# Side-chain changes in a minibinder against NosL

The binder covers a surface made largely of loops on NosL, a nitrous oxide reductase accessory protein from Haloferacaceae. Methionine and phenylalanine side chains lie there alongside an aspartate-rich loop and an arginine-bearing helix near the C-terminus.

Target sequence: MPTSLSRRRLVVAAGALTVGLAGCTGGDGDATPTATPTSTTARTDPAPVPAEASCAVCNMVPANFPDYNAQLTVEAGDRVFFCSSGCFGAYYVDPGHFEPSHEGTTFAGLWVHDHETKELIDARSAWFVRETNADRVDDPMQRNPLPFADRADAEAYVAGYDDLSEADILRLDDFDTDLATFYRGRFFE

Starting binder, 66 residues: QRYFIGVTLREARIGYELFRDRLAGLKERNPTPGARRTPDFLRKRRGYEIYLEAAYEALLEALREQ

Modelled complex:
């Protein structure tokens, strides 16, 4: 694997922060480390996907989909995980439907996986292809907007298919109820 | 391997119906024996069958808890 930058990003985000030293040295005065697992993952940084977290939309286990899962944080600090970008998108558009305490919330951090590199990327900076053909991709549920870190990669993707065009390249701010219903309408009924 | 955690009866039914329909659609779009022998079809069918079985077990678990 000649691509080292993506692996460094994963290493920094994942392992060390979830292995808190909870239970280290009780009763020996002020030598106890001040860091705890919850205090070391800022809401503006992605966290490792917990093995037993469930997708907030479809209830599948996101840890089973390391190439496709997504996550976000709300400004209050709660973190939410998703099996894929379609479930992420449905929650982004209407979080209160899936979690009433998040009705009308604002988001702090949002992350999806680039469709081609499989690197975790900032969803606010991403371009999404409105893919409709279930036979083209191997992601879970097979009806997902496809995230790309670079617009040129999204452009190359749509240029490869006669039923796609630049009109199918979206930004996160373009996500709306129609898009959420297109991908995840079953979960709004 | 667990594919569903913490589902309600409604959520388990939605998941079951989703993967049932995904598997049926895959077969409908690949109707010939030749299409069904491709590596791509076989990989997708295996995935959907696994997810469908997991959703079915989640549905049974939810029914026992109602």
């Amino acid at each position: 694997m000649p691509t080292s930058l993506s692996r460094r990003r994963l290493v920094v985000a994942a392992g060390a922060l979830t292995v808190g030293l909870a239970g280290c040295t009780g009763g020996d005065g002020d030598a106890t480390p001040t860091a705890t697992p919850t205090s070391t993952t800022a809401r503006t940084d992605p966290a490792p996907v917990p093995a037993e977290a469930s997708c907030a939309v479809c209830n599948m286990v996101p840890a089973n989909f390391p190439d496709y899962n997504a996550q976000l944080t709300v400004e209050a600090g709660d973190r939410v995980f998703f099996c894929s970008s379609g479930c992420f998108g449905a929650y982004y558009v209407d979080p209160g439907h899936f979690e009433p305490s998040h009705e009308g919330t604002t988001f702090a951090g949002l992350w999806v996986h680039d469709h081609e590199t499989k690197e975790l990327i900032d969803a606010r900076s991403a371009w999404f292809v409105r893919e409709t053909n279930a036979d083209r991709v191997d992601d879970p549920m097979q009806r997902n907007p496809l995230p790309f870190a670079d617009r040129a990669d999204a452009e190359a993707y749509v240029a490869g298919y006669d039923d796609l065009s630049e009109a199918d390249i979206l930004r996160l701010d373009d996500f709306d109820t129609d898009l959420a219903t297109f991908y995840r309408g079953r979960f709004f009924e | 391997q667990r594919y569903f955690i913490g589902v309600t009866l409604r959520e388990a039914r939605i998941g079951y119906e989703l993967f049932r329909d995904r598997l049926a659609g895959l077969k409908e779009r690949n109707p010939t024996p030749g299409a069904r022998r491709t590596p791509d079809f076989l990989r997708k069918r295996r995935g959907y069958e696994i997810y469908l079985e997991a959703a079915y077990e989640a549905l049974l678990e939810a029914l026992r808890e109602q």

The starting binder lays its N-terminal loop along target residues N59 to N64. Its helix 1 reaches target M141, R186 and F187, while its helix 3 runs past the acidic loop around target D135 and D138 and on to target M60 and F65.

All structures here, and the effect of every change, are computed predictions rather than measurements. Each round alters the parent, meaning the best design up to that point.

## Round 1: R22A

After R22A, the predicted affinity for the target is much higher. In the parent, R22 on helix 1 hydrogen-bonds to the backbone of target M141 but also presses against target R143, another positive charge. Alanine gives up that bond and rests against target Q142, while binder I14 gains contact with target R186 and binder F19 with target P140. Relief of charge repulsion probably outweighs the hydrogen bonds lost here and elsewhere. R22A is carried forward.

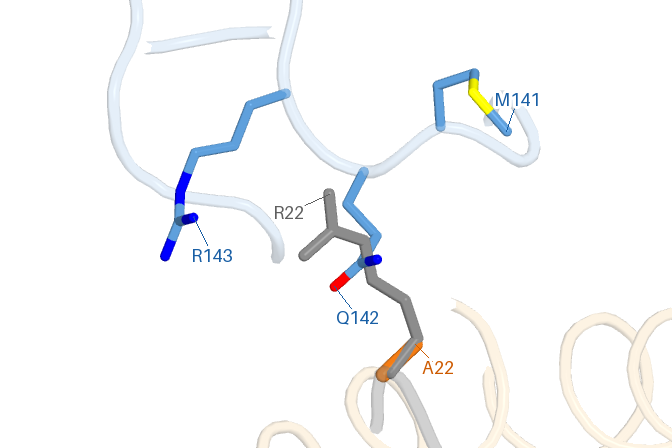
R22A beside target M141, Q142 and R143, with the old side chain in gray, the new one in orange and target residues in blue. Here and below, any dashes link polar atoms that lie close in one sampled model; the discussion ignores those that don't recur across predictions.

## Round 2: Y51V

Set against the parent, the Y51V variant is predicted to bind far more weakly. Y51 on helix 3 lies against target M60, F65 and P140, a nonpolar patch well suited to an aromatic ring. The variant cannot be placed reliably on the target, plausibly because valine is too short to reach this patch. The parent keeps Y51.

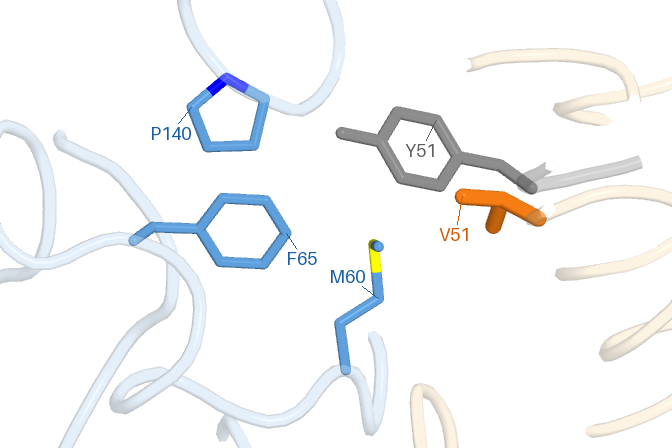
Y51V with target M60, F65 and P140.

## Round 3: A54L

The A54L variant is expected to bind much less tightly than the parent. A54 on helix 3 has no consistent contact with the target, and the variant has no dependable docked structure, so contacts do not explain the result. Leucine may crowd the binder's own fold. The change is dropped.

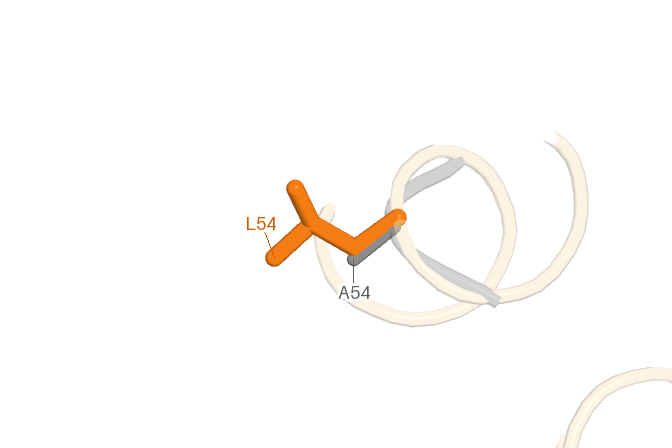
A54L laid onto the parent's pose, with no target residue near enough to draw.

## Round 4: F4V and I14Y

Relative to the parent, F4V with I14Y makes a far poorer predicted binder. F4 in the N-terminal loop covers target N59 and M60, and I14 on helix 1 touches target R186 and F187. How the variant would sit is uncertain. Valine may leave a gap, or tyrosine may be too bulky, but the two effects cannot be separated. Neither change is kept.

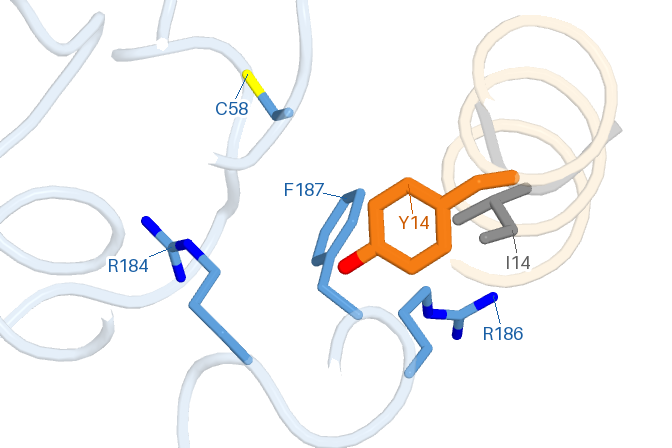
I14Y laid onto the parent's pose, near target C58, R184, R186 and F187.

## Round 5: Y3K

With Y3K, the computed affinity falls sharply. Y3 in the binder's N-terminal loop nestles against target M60, N64 and F65, and its backbone hydrogen-bonds to that of target V61. No trustworthy complex emerges with lysine. It could in principle make the same backbone bond, so the likelier cost is trading a broad ring for a flexible, charged chain. Y3 stays.

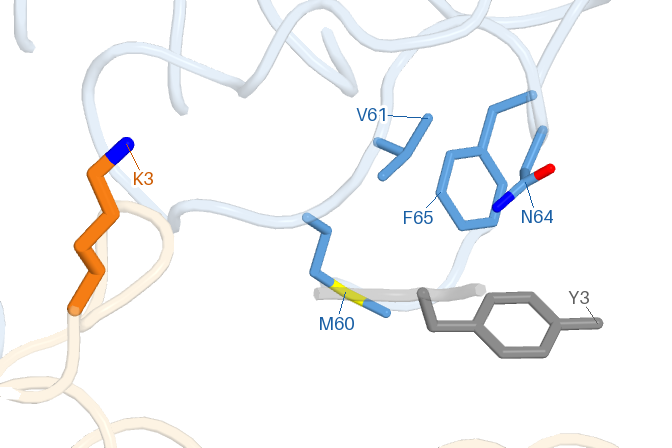
Y3K laid onto the parent's pose, beside target M60, V61, N64 and F65.

## Round 6: L18Y

Compared with the parent, the L18Y variant is modelled as binding more tightly. L18 on helix 1 sits among target M141, R186 and F187. Tyrosine keeps those contacts and adds a hydrogen bond to the backbone of target M141, which suggests that the site suits a large side chain with a polar tip. Binder E17 also gains a salt bridge to target R186, although binder V7 and I14 lose some packing. L18Y joins R22A in the parent.

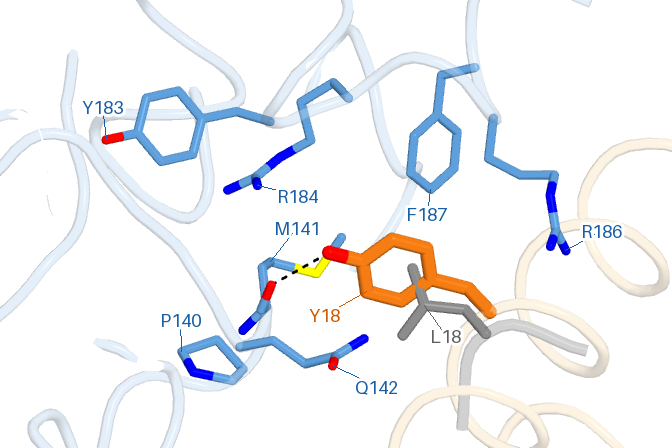
L18Y among target residues including M141, Q142, R186 and F187.

## Round 7: I5F and D21Q

The variant with I5F and D21Q is expected to hold the target far less tightly than the parent does. Binder I5, in the N-terminal loop, touches target E52 and V61, whereas phenylalanine touches only V61. On helix 1, D21 has no stable contact in this parent, and glutamine gains a hydrogen bond to target R186.

These small differences do not readily explain so large a drop. An ill-fitting ring or the loss of negative charge near target R186 could contribute. Both changes are discarded.

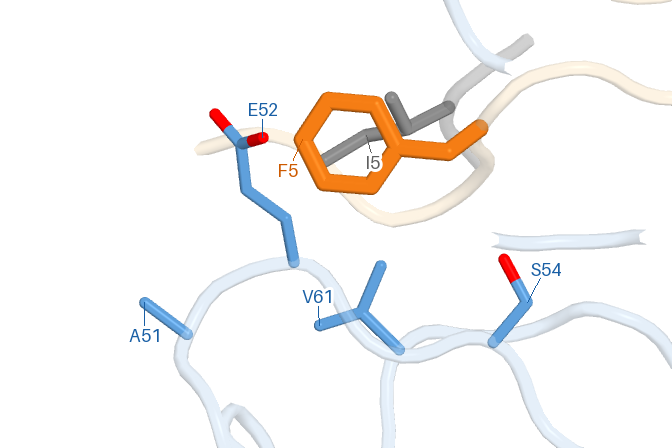
I5F with target A51, E52, S54 and V61.

## Round 8: R29K

R29K turns the parent into a much poorer binder in the prediction. R29 on helix 1 forms a salt bridge with target D135, despite lying near the positive target R143. Lysine preserves the charge, yet the variant finds no well-defined position on the target. Arginine's reach and its broad hydrogen-bonding head may matter here. R29 is retained.

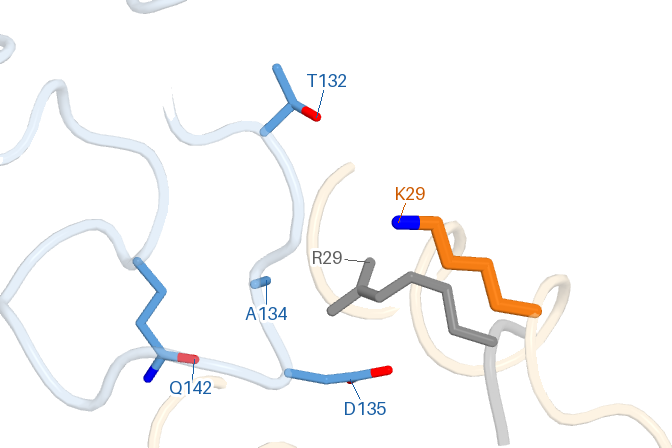
R29K with target T132, A134, D135 and Q142.

## Round 9: Y3K on the parent carrying Y18

After Y3K, the predicted affinity is again far lower. Binder Y3 still contacts target M60, N64 and F65 and pairs with the backbone of target V61, and the lysine variant again lacks a reliable placement. The added hydrogen bond from binder Y18 apparently cannot make up for losing this ring. The parent is unchanged.

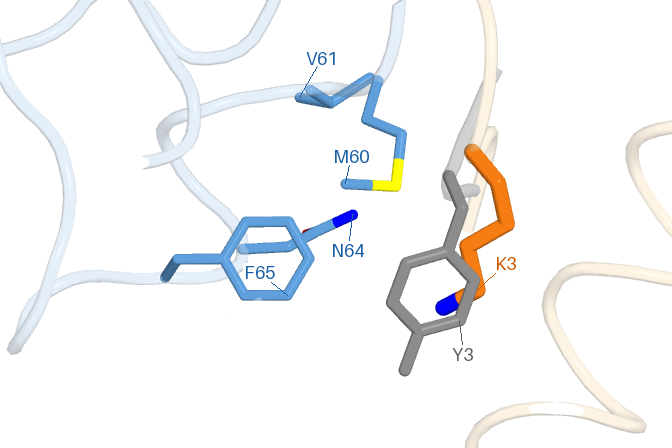
Y3K with target M60, V61, N64 and F65.

## Round 10: K44E

Next to the parent, the K44E variant is computed to bind much more weakly. K44 on helix 3 hydrogen-bonds to the backbone of target A134 and V137 and leans on target D135. Glutamate touches target A134 and D135 but loses those bonds and brings its negative charge close to the aspartate, and the binder shifts. Both repulsion and the missing donor are plausible causes. K44 remains.

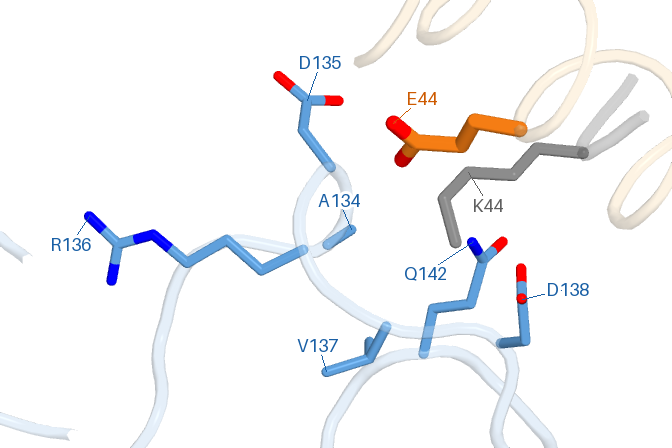
K44E beside target A134 to D138 and Q142.

## Round 11: D40L and G47K

The variant with D40L and G47K should, by prediction, bind more tightly than the parent. Neither helix 3 position has a persistent target contact beforehand. L40 now lies against target R136 and D138, K47 forms a salt bridge with target D138, and binder Y18 gains a hydrogen bond to target Q142.

Removing an acid and adding a base both seem suited to this acidic loop, though neither change can be credited alone. Both are carried forward.

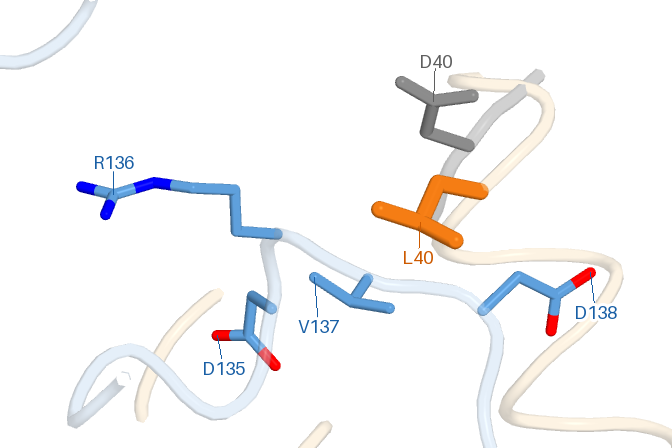
D40L with target D135, R136, V137 and D138.

## Round 12: E11H

Relative to the parent, E11H gives a poorer predicted binder. E11 on helix 1 rests against target N59, and histidine makes a hydrogen bond to it instead. Other hydrogen bonds appear elsewhere, while binder R43 loses its packing against target D138. The contacts offer no clear reason for the decline. E11 stays.

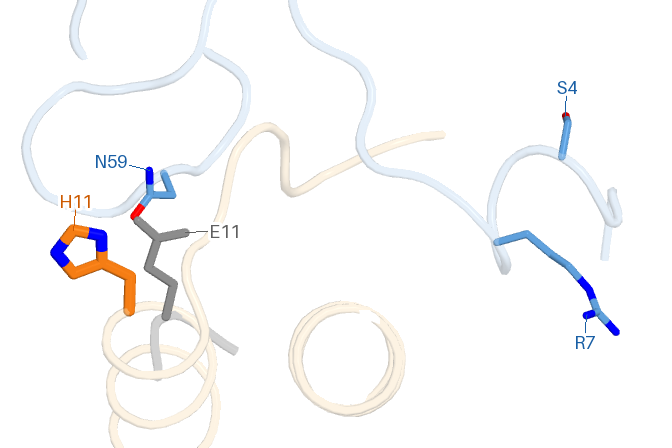
E11H with target S4, R7 and N59.

## Round 13: R29K on the parent carrying L40 and K47

Following R29K, the modelled affinity is lower. This time lysine keeps the salt bridge to target D135 and adds a hydrogen bond to target N133. However, binder L40 moves from target R136 and D138 to D135, and binder Y18 trades its bond to the backbone of target M141 for one to that of Q142. The shorter side chain may hold its salt bridge at the expense of the fit nearby. The change is not kept.

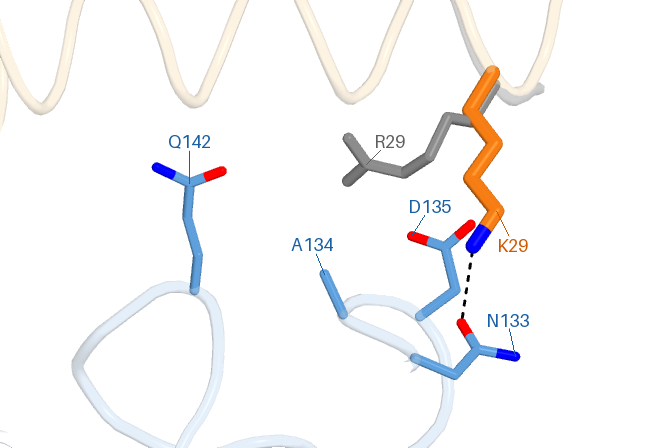
R29K with target N133, A134, D135 and Q142.

## Round 14: F19Q and R43H

Against the parent, the variant with F19Q and R43H is predicted to bind more weakly. F19 on helix 1 sits against target M60 and M141, which glutamine only grazes. On helix 3, histidine replaces the salt bridge from R43 to target D138 with a hydrogen bond. Binder L40 also loses its packing, and binder K44 its salt bridge to target D139. Poorer cover of the methionines and a looser hold on the acidic loop could each contribute. Neither change is adopted.

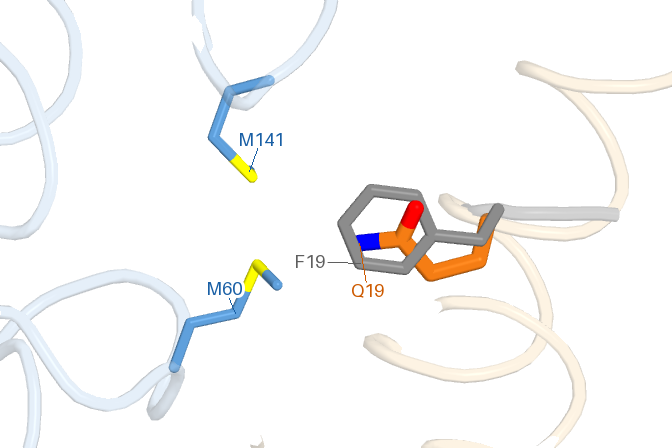
F19Q with target M60 and M141.

## Round 15: I5V

The I5V variant is expected to bind about as well as the parent. Valine keeps this loop position against target V61 and loses the contact with target E52, which therefore seems dispensable. Losing that same contact is thus unlikely to explain round 7. With no clear gain, the parent keeps I5.

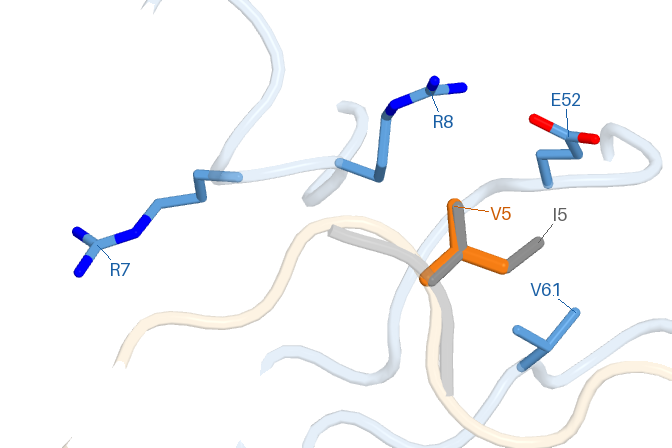
I5V with target R7, R8, E52 and V61.

## Round 16: F19G and K44Q

Together, F19G and K44Q make a far poorer predicted binder than the parent. Glycine removes the contact of binder F19 with target M60 and M141, and may also destabilize helix 1. Binder K44 bonds to the backbone of target V137 and pairs with target D139, whereas glutamine bonds to the backbone of target A134. The binder shifts, and its Y18 loses its original hydrogen bonds. The result fits rounds 10 and 14, but does not show which change costs more. Both are dropped.

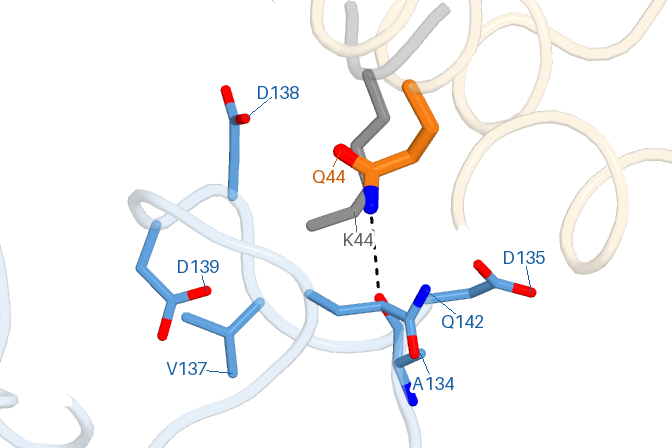
K44Q with target A134, D135, V137, D138, D139 and Q142.

## Round 17: R43V

After R43V, the predicted affinity is about the same. R43 on helix 3 lies against target D138 and forms a salt bridge with it, while valine hardly reaches it. Binder K47 also pairs with that aspartate, which may make the arginine redundant. This hints that F19Q is the costlier change in round 14, although histidine need not behave like valine. The parent keeps R43.

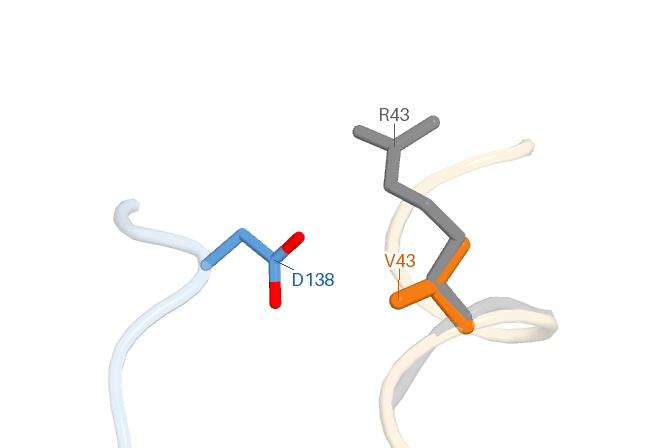
R43V with target D138.

## The design with R22A, L18Y, D40L and G47K

The best design overall is the one from round 11. It carries R22A, L18Y, D40L and G47K, has a confidently modelled interface, and is predicted to bind far better than the starting binder.

Final sequence: QRYFIGVTLREARIGYEYFRDALAGLKERNPTPGARRTPLFLRKRRKYEIYLEAAYEALLEALREQ

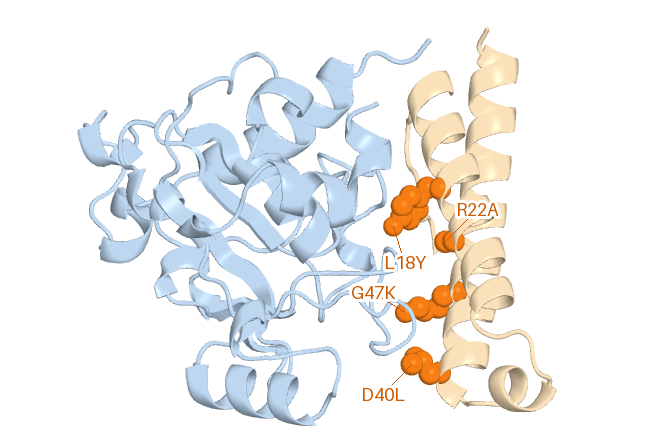
The whole final complex, with the target in pale blue, the binder in pale orange and the side chains that differ from the start as orange spheres.

## What NosL wants from a binder

The predictions favor aromatic side chains over the target's nonpolar patches. Binder Y3 and Y51 cover target M60 and F65, and binder Y18 combines packing with hydrogen bonds at target M141 and Q142. Binder F4 and F19 probably help too, though they are altered only in paired changes.

Along the target's acidic loop, the predictions favor positive charge: arginine rather than lysine at binder position 29, lysine at 44, and lysine at 47 together with leucine at 40. At binder position 22, near target R143, a small neutral residue is much preferred to arginine. Positions 5 and 43 each tolerate valine.

The predictions argue against placing like charges next to target R143 or D135, replacing the interface rings with small or charged side chains, and putting a residue as bulky as leucine at binder position 54. An extra hydrogen bond, as with E11H, does not by itself improve predicted binding.